# Designing a minibinder for a nuclear transport factor 2 family protein

The target was a nuclear transport factor 2 family protein from Echinicola.

Target sequence: MNSAVNRLIFTLLMLAGFSFGLKAQEKEVSDETQIRSVIASLFEGMHERDEGLLKGAFAEEAVLQTIKQGPDGTSVETSRPREFVNELATVPAEMVLEEKILSMEIRQDGAMASVWAPYAFYINGDLSHCGVNSFQLVKKQEGWKVVYIIDTRRKKGC

Starting binder sequence: RRSDDELDAELARLLAAVAAAGTPAEKYQALGHVYVLDRKNPREPYDDTFASVRDQLADVGLGSLF

Modelled complex:
């Protein structure tokens, strides 16, 4: 009688402890998962034209750059997230803009992360261009935020 | 349904807006309107024009995000 009761109590404690450990583990989201989620939210915000998702992905001090090839060689264009959000709002609504991230190589040192992300960009399902996004992110009190992007663009070799 | 004359007039107006664009964002918007016109009203005589528009959308891009 006492042995059967002790086995039942031990079994219930083990199940309760195991369940509690699983709930604690479920509350803990890895930095890698958070970084992937922030980048995904950025491109969902572009696809949906969602200013909240776009602003939420960026740090206040964020800088966006793109590399352009022209008759005078390579140049860099610079903008801020507000400028991008305003410009996106002017694009005809019938254009479905989708950036597909093909892979992510993530490197982290504490509160800093770098992400190398090849991409393909589509307009209404038609491939427009491809390239690489190079992200810098910082972990702030409210979570990971993008502080810098620079990209390349090409029409061939996609 | 628009006639060919109405579509030609609209296309000419939209292409003039592309040529007059003063910023990359204005150019992207203007190119976007030509793209939408083509999607709604595909016409064989303009296949090269619309291929050029898609090519220019890729070159101009929107902001520094893509």
């Amino acid at each position: 009688m006492n042995s059967a009761v002790n086995r039942l109590i031990f079994t219930l404690l083990m199940l309760a402890g195991f369940s509690f450990g699983l709930k604690a583990q479920e509350k803990e989201v890895s930095d890698e998962t958070q970084i992937r989620s922030v980048i995904a939210s950025l491109f969902e915000g572009m696809h949906e034209r969602d200013e909240g998702l776009l602003k939420g992905a960026f740090a206040e001090e964020a800088v966006l750059q793109t590399i352009k090839q022209g008759p005078d060689g390579t140049s860099v264009e610079t903008s801020r997230p507000r400028e991008f959000v305003n410009e996106l709002a002017t694009v005809p609504a019938e254009m479905v803009l989708e950036e597909k991230i093909l892979s992510m190589e993530i490197r982290q040192d504490g509160a800093m992360a770098s992400v190398w992300a090849p991409y393909a960009f589509y307009i209404n399902g038609d491939l427009s261009h491809c390239g690489v996004n190079s992200f810098q992110l910082v972990k702030k009190q409210e979570g990971w935020k993008v502080v810098y992007i620079i990209d390349t663009r090409r029409k061939k070799g996609c | 349904r628009r006639s060919d004359d109405e579509l030609d007039a609209e296309l000419a107006r939209l292409l003039a807006a592309v040529a007059a664009a003063g910023t990359p964002a204005e150019k992207y918007q203007a190119l976007g309107h030509v793209y939408v016109l083509d999607r709604k009203n595909p016409r064989e005589p303009y296949d090269d024009t619309f291929a050029s528009v898609r090519d220019q959308l890729a070159d101009v891009g929107l902001g520094s995000l893509f």

Every structure and binding effect described here was predicted by computation, not measured.

## The binder's C-terminal loop and the helices before it

The first trial, G32->S/S64->M, greatly reduced predicted binding. In the binder's C-terminal loop, S64 had rested against target L64, Q65 and T66 and hydrogen-bonded to S79 and the E77 backbone. Methionine, with no hydroxyl, lost all of these and met target F84 instead. On helix 2, S32 pressed closer to target P92 and M95, while binder Y28 and L57 lost M95. Either swap could have been responsible.

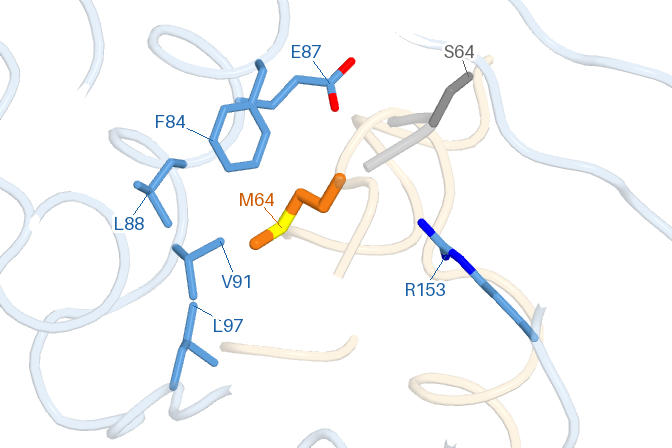
S64->M near target F84, E87 and L88, with the old binder overlaid on the new pose, the old side chain gray, the new one orange and target residues blue. Each close-up shows one of several predicted models, with close polar atoms joined by dashes; the text goes by what most predictions agree on, which may be fewer bonds.

Predicted binding was essentially unchanged by L65->F. The binder's leucine had sat against target L42 and F84, and phenylalanine also reached F43 and I149. This hydrophobic site apparently had room for a ring without rewarding it, so the starting design remained the parent.

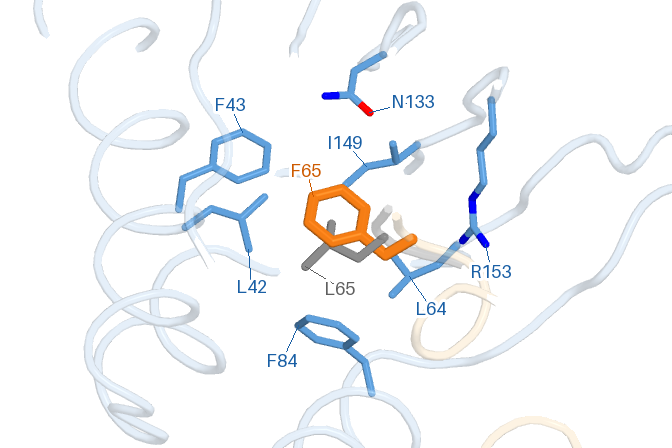
L65->F among target L42, F43, F84 and I149.

With D59->N/F66->Q, the design was expected to be a far weaker binder, and it could not be placed reliably on the target. D59, on helix 3, had formed a salt bridge with target K155, while binder F66 had nestled against target M46, F84 and F121. One swap removed a charge and the other made a nonpolar side chain polar. Both were plausible costs, but the trial could not separate them.

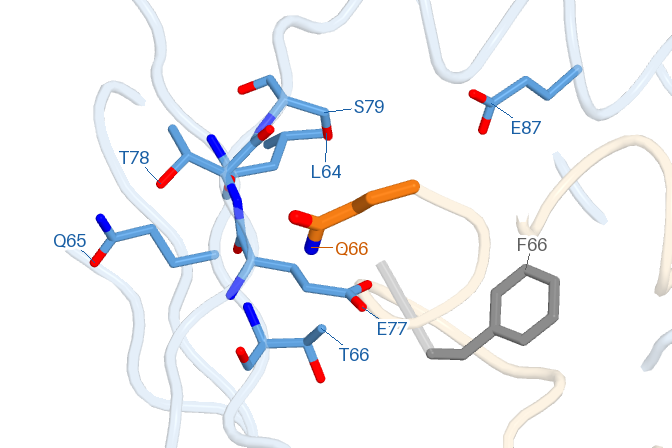
F66->Q, with the variant overlaid on the earlier pose, near target T66, E77 and S79.

L57->A sharply reduced predicted binding and also left the pose uncertain. This helix 3 leucine had lain against target M95 and I123. Alanine was probably too short to cover that hydrophobic patch, and may also have supported the binder's own fold less well.

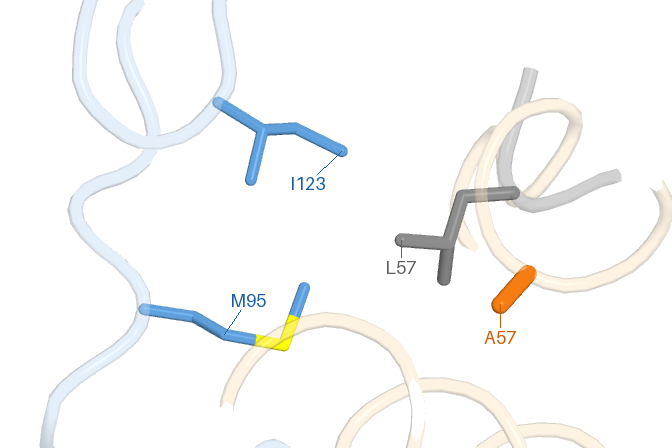
L57->A beside target M95 and I123.

## Positions 63 to 66 of the loop

S64->P/F66->L improved predicted binding and became the parent. Proline gave up the serine's hydrogen bonds, stayed against target L64 and Q65, and added I149 and D151. Binder L66 kept the phenylalanine's contacts, including a backbone hydrogen bond to target R153, and also reached L97. Elsewhere, binder V60 lost its bond to R153, and L62 left target F84 and L88. A stiffer loop or a better-fitting leucine might have outweighed those losses, but neither swap was tested alone.

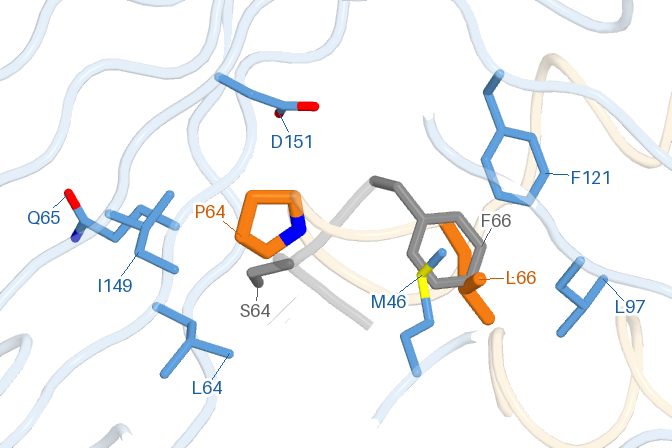
S64->P/F66->L with target M46, L64, Q65, L97, F121, I149 and D151.

L65->D was expected to give a weaker binder. The leucine's contacts with target L42, F43 and F84 disappeared. Aspartate instead hydrogen-bonded to target H129 and formed a salt bridge with R153, but lay close to the similarly charged D151. The new polar contacts apparently did not make up for vacating the hydrophobic site.

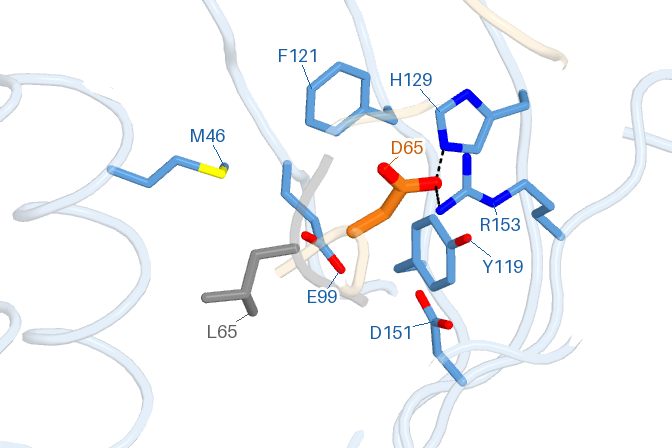
L65->D near target Y119, H129, D151 and R153.

Predicted binding was reduced by L65->D/L66->F. Here the binder's aspartate only grazed target D151 and R153. F66 moved onto target L42, F43 and I149, keeping M46 and F84 but losing L97, F121 and the bond to R153. One nonpolar side chain seemed unable to do the work of two.

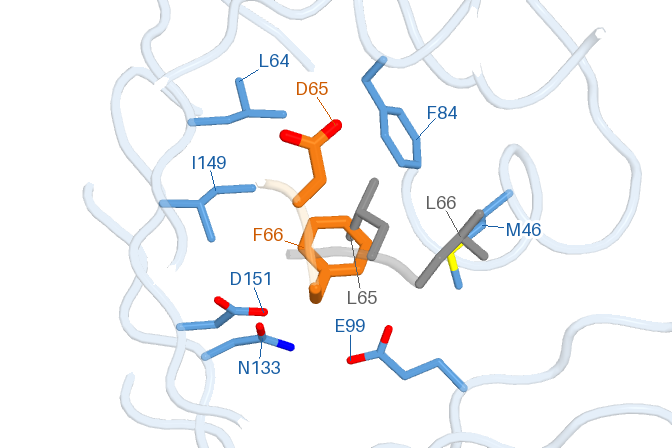
L65->D/L66->F, with the old binder overlaid on the new pose, near target M46, F84 and I149.

The swap G63->K lowered predicted binding. The binder's glycine had hydrogen-bonded through its backbone to target R153. Lysine lay along target T66, E77, T78 and S79, and binder L62 took over the R153 bond. Glycine allows backbone angles that other residues resist, so the loop may have been pushed into a less favorable shape.

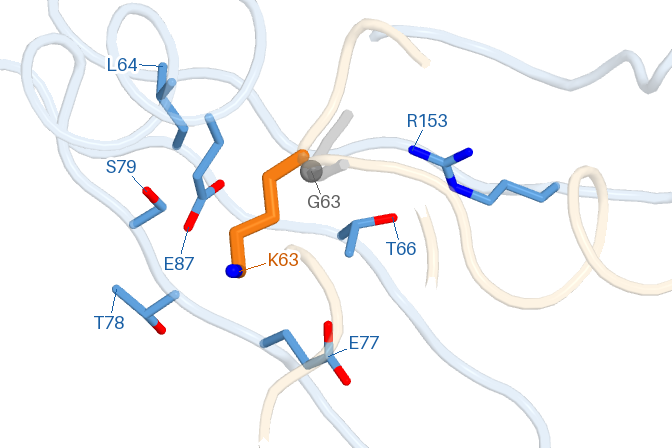
G63->K with target T66, E77, T78, S79 and R153.

Q29->R/L65->D was predicted to be a weaker binder than the parent. On helix 2, arginine still touched target T90 but lost the glutamine's hydrogen bond to its backbone. Binder D65 again left the hydrophobic site, making only a backbone bond to target D151. Since L65->D had been unfavorable alone, the arginine's own effect remained unclear.

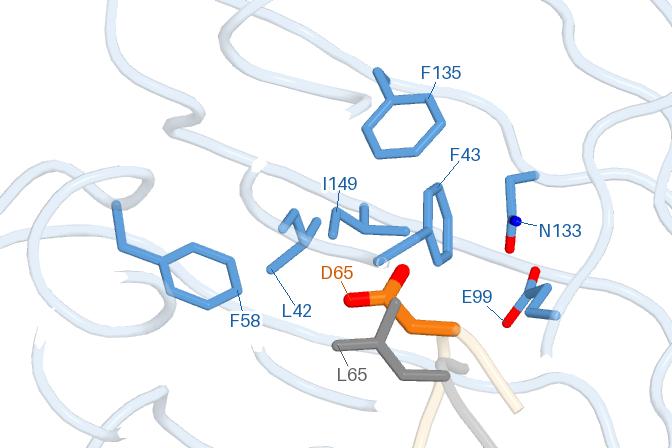
L65->D near target L42, F43 and I149.

## Helices 2 and 3

D38->L was expected to give a stronger binder, and it was carried forward with P64 and L66 as the new parent. Neither side chain at this helix 2 position touched the target consistently, so the contacts did not explain the gain. Leucine favors helices more than aspartate does and may have steadied the binder itself.

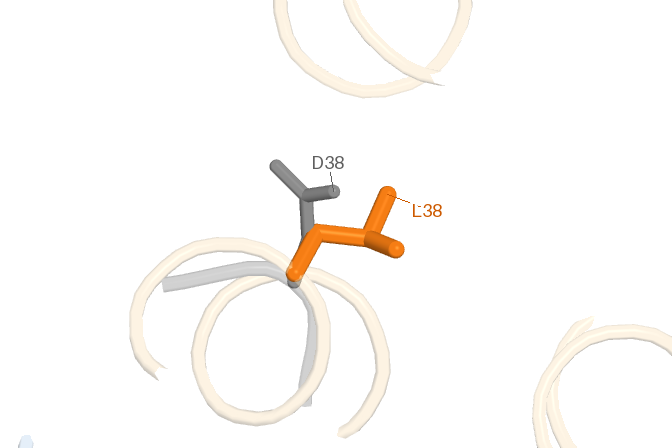
D38->L, with no target residue close enough to be drawn.

Predicted binding fell with V60->F. This helix 3 valine had made a backbone hydrogen bond to target K68, whereas phenylalanine only brushed that residue. The bulky ring perhaps shifted the backbone out of bonding position.

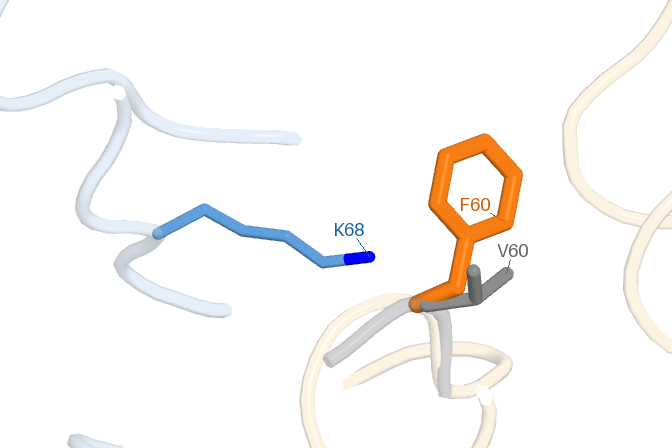
V60->F beside target K68.

Y28->L/A58->Q greatly reduced predicted binding. The helix 2 tyrosine had spanned target V91 and M95, but leucine reached only V91. On helix 3, glutamine stayed against target K155 but lost the backbone bond that A58 made to R153. Binder Q29 and L66 also lost their bonds to target T90 and H129, respectively. The losses were spread across the interface and could not be assigned to one swap.

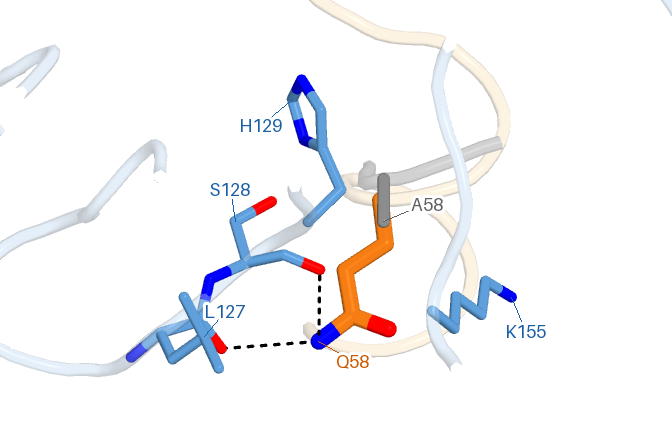
A58->Q near target L127, S128, H129 and K155.

## The loop and the contact face of helix 2

P64->A left predicted binding about the same, and the parent kept its proline. The binder's alanine still met target L64 and Q65, though no longer D151. The proline ring therefore seemed dispensable, and a small side chain sufficient.

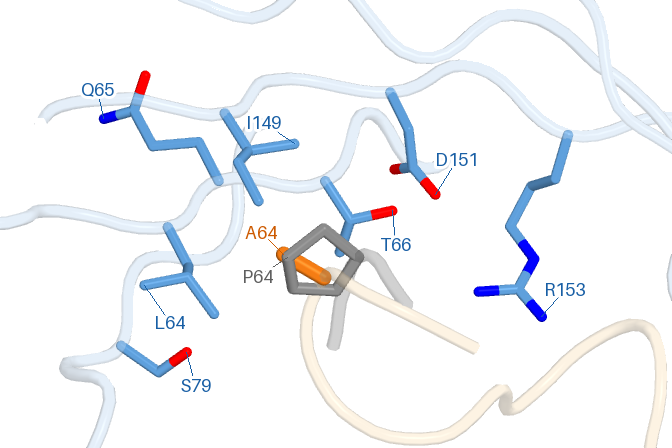
P64->A with target L64, Q65 and D151.

H33->F made no appreciable difference to predicted binding and was not kept. Both rings lay against target P92 from helix 2, suggesting that this contact needed a flat surface more than histidine's polar atoms.

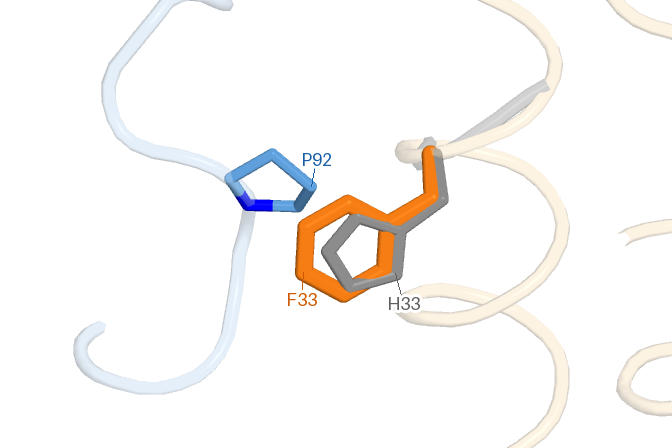
H33->F beside target P92.

G61->V was expected to be a far weaker binder, and no dependable bound arrangement emerged. The glycine, at the start of the binder's loop, had only skimmed target R153, so lost contacts hardly explained the result. Branched valine may have obstructed the turn out of helix 3.

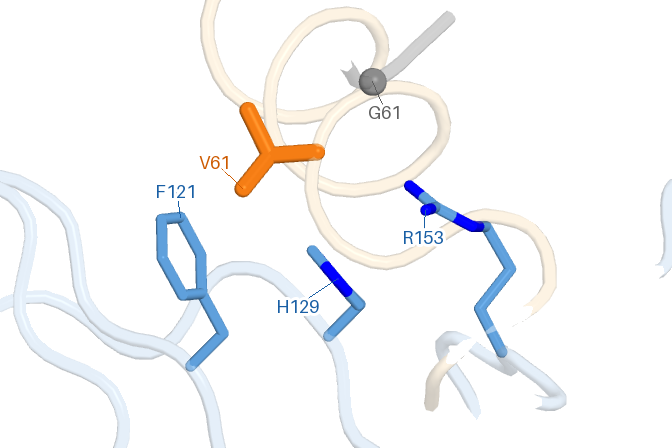
G61->V, with the variant overlaid on the earlier pose, near target F121, H129 and R153.

Predicted binding was reduced by Y35->T. From helix 2, the tyrosine had covered target M95, I123 and N124. Threonine lost I123 and made only slight contact with the other two, probably because it was too short to span the patch.

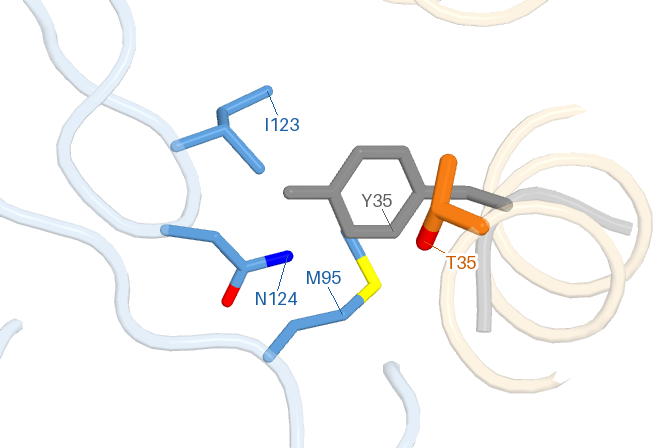
Y35->T with target M95, I123 and N124.

## The whole interface

The best design overall carried D38->L/S64->P/F66->L. It was expected to be a stronger binder than the starting design, and its interface was modelled with confidence.

Final binder sequence: RRSDDELDAELARLLAAVAAAGTPAEKYQALGHVYVLLRKNPREPYDDTFASVRDQLADVGLGPLL

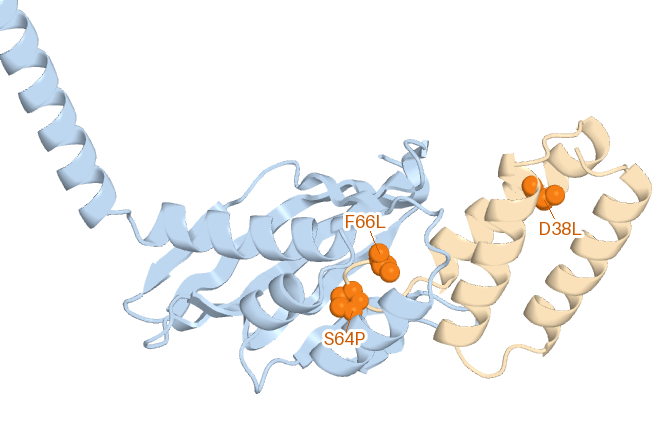
The final complex, with the target pale blue, the binder pale orange and the side chains that differ from the start as orange spheres.

The predictions favored covering two hydrophobic regions of the target. One took binder position 65, leucine or phenylalanine, against target L42, F43, F84 and I149, with binder L66 against target M46, F84, L97 and F121. Aspartate at 65 was disfavored in every combination tried. The other region, around target M95 and I123, favored large side chains at binder Y35 and L57. Binder Y28 probably contributed there too, although it was never changed alone.

The favored design also held backbone hydrogen bonds to target K68, H129 and R153, and salt bridges from binder D55 and D59 to target K155, though the worth of those salt bridges was not isolated. Binder position 64 accepted proline or alanine, position 33 accepted either ring tried, and position 38 favored leucine despite making no steady contact. Above all, the predictions favored keeping glycine at binder positions 61 and 63, avoiding a bulky ring at 60, and neither shortening the hydrophobic anchors nor giving them a charge.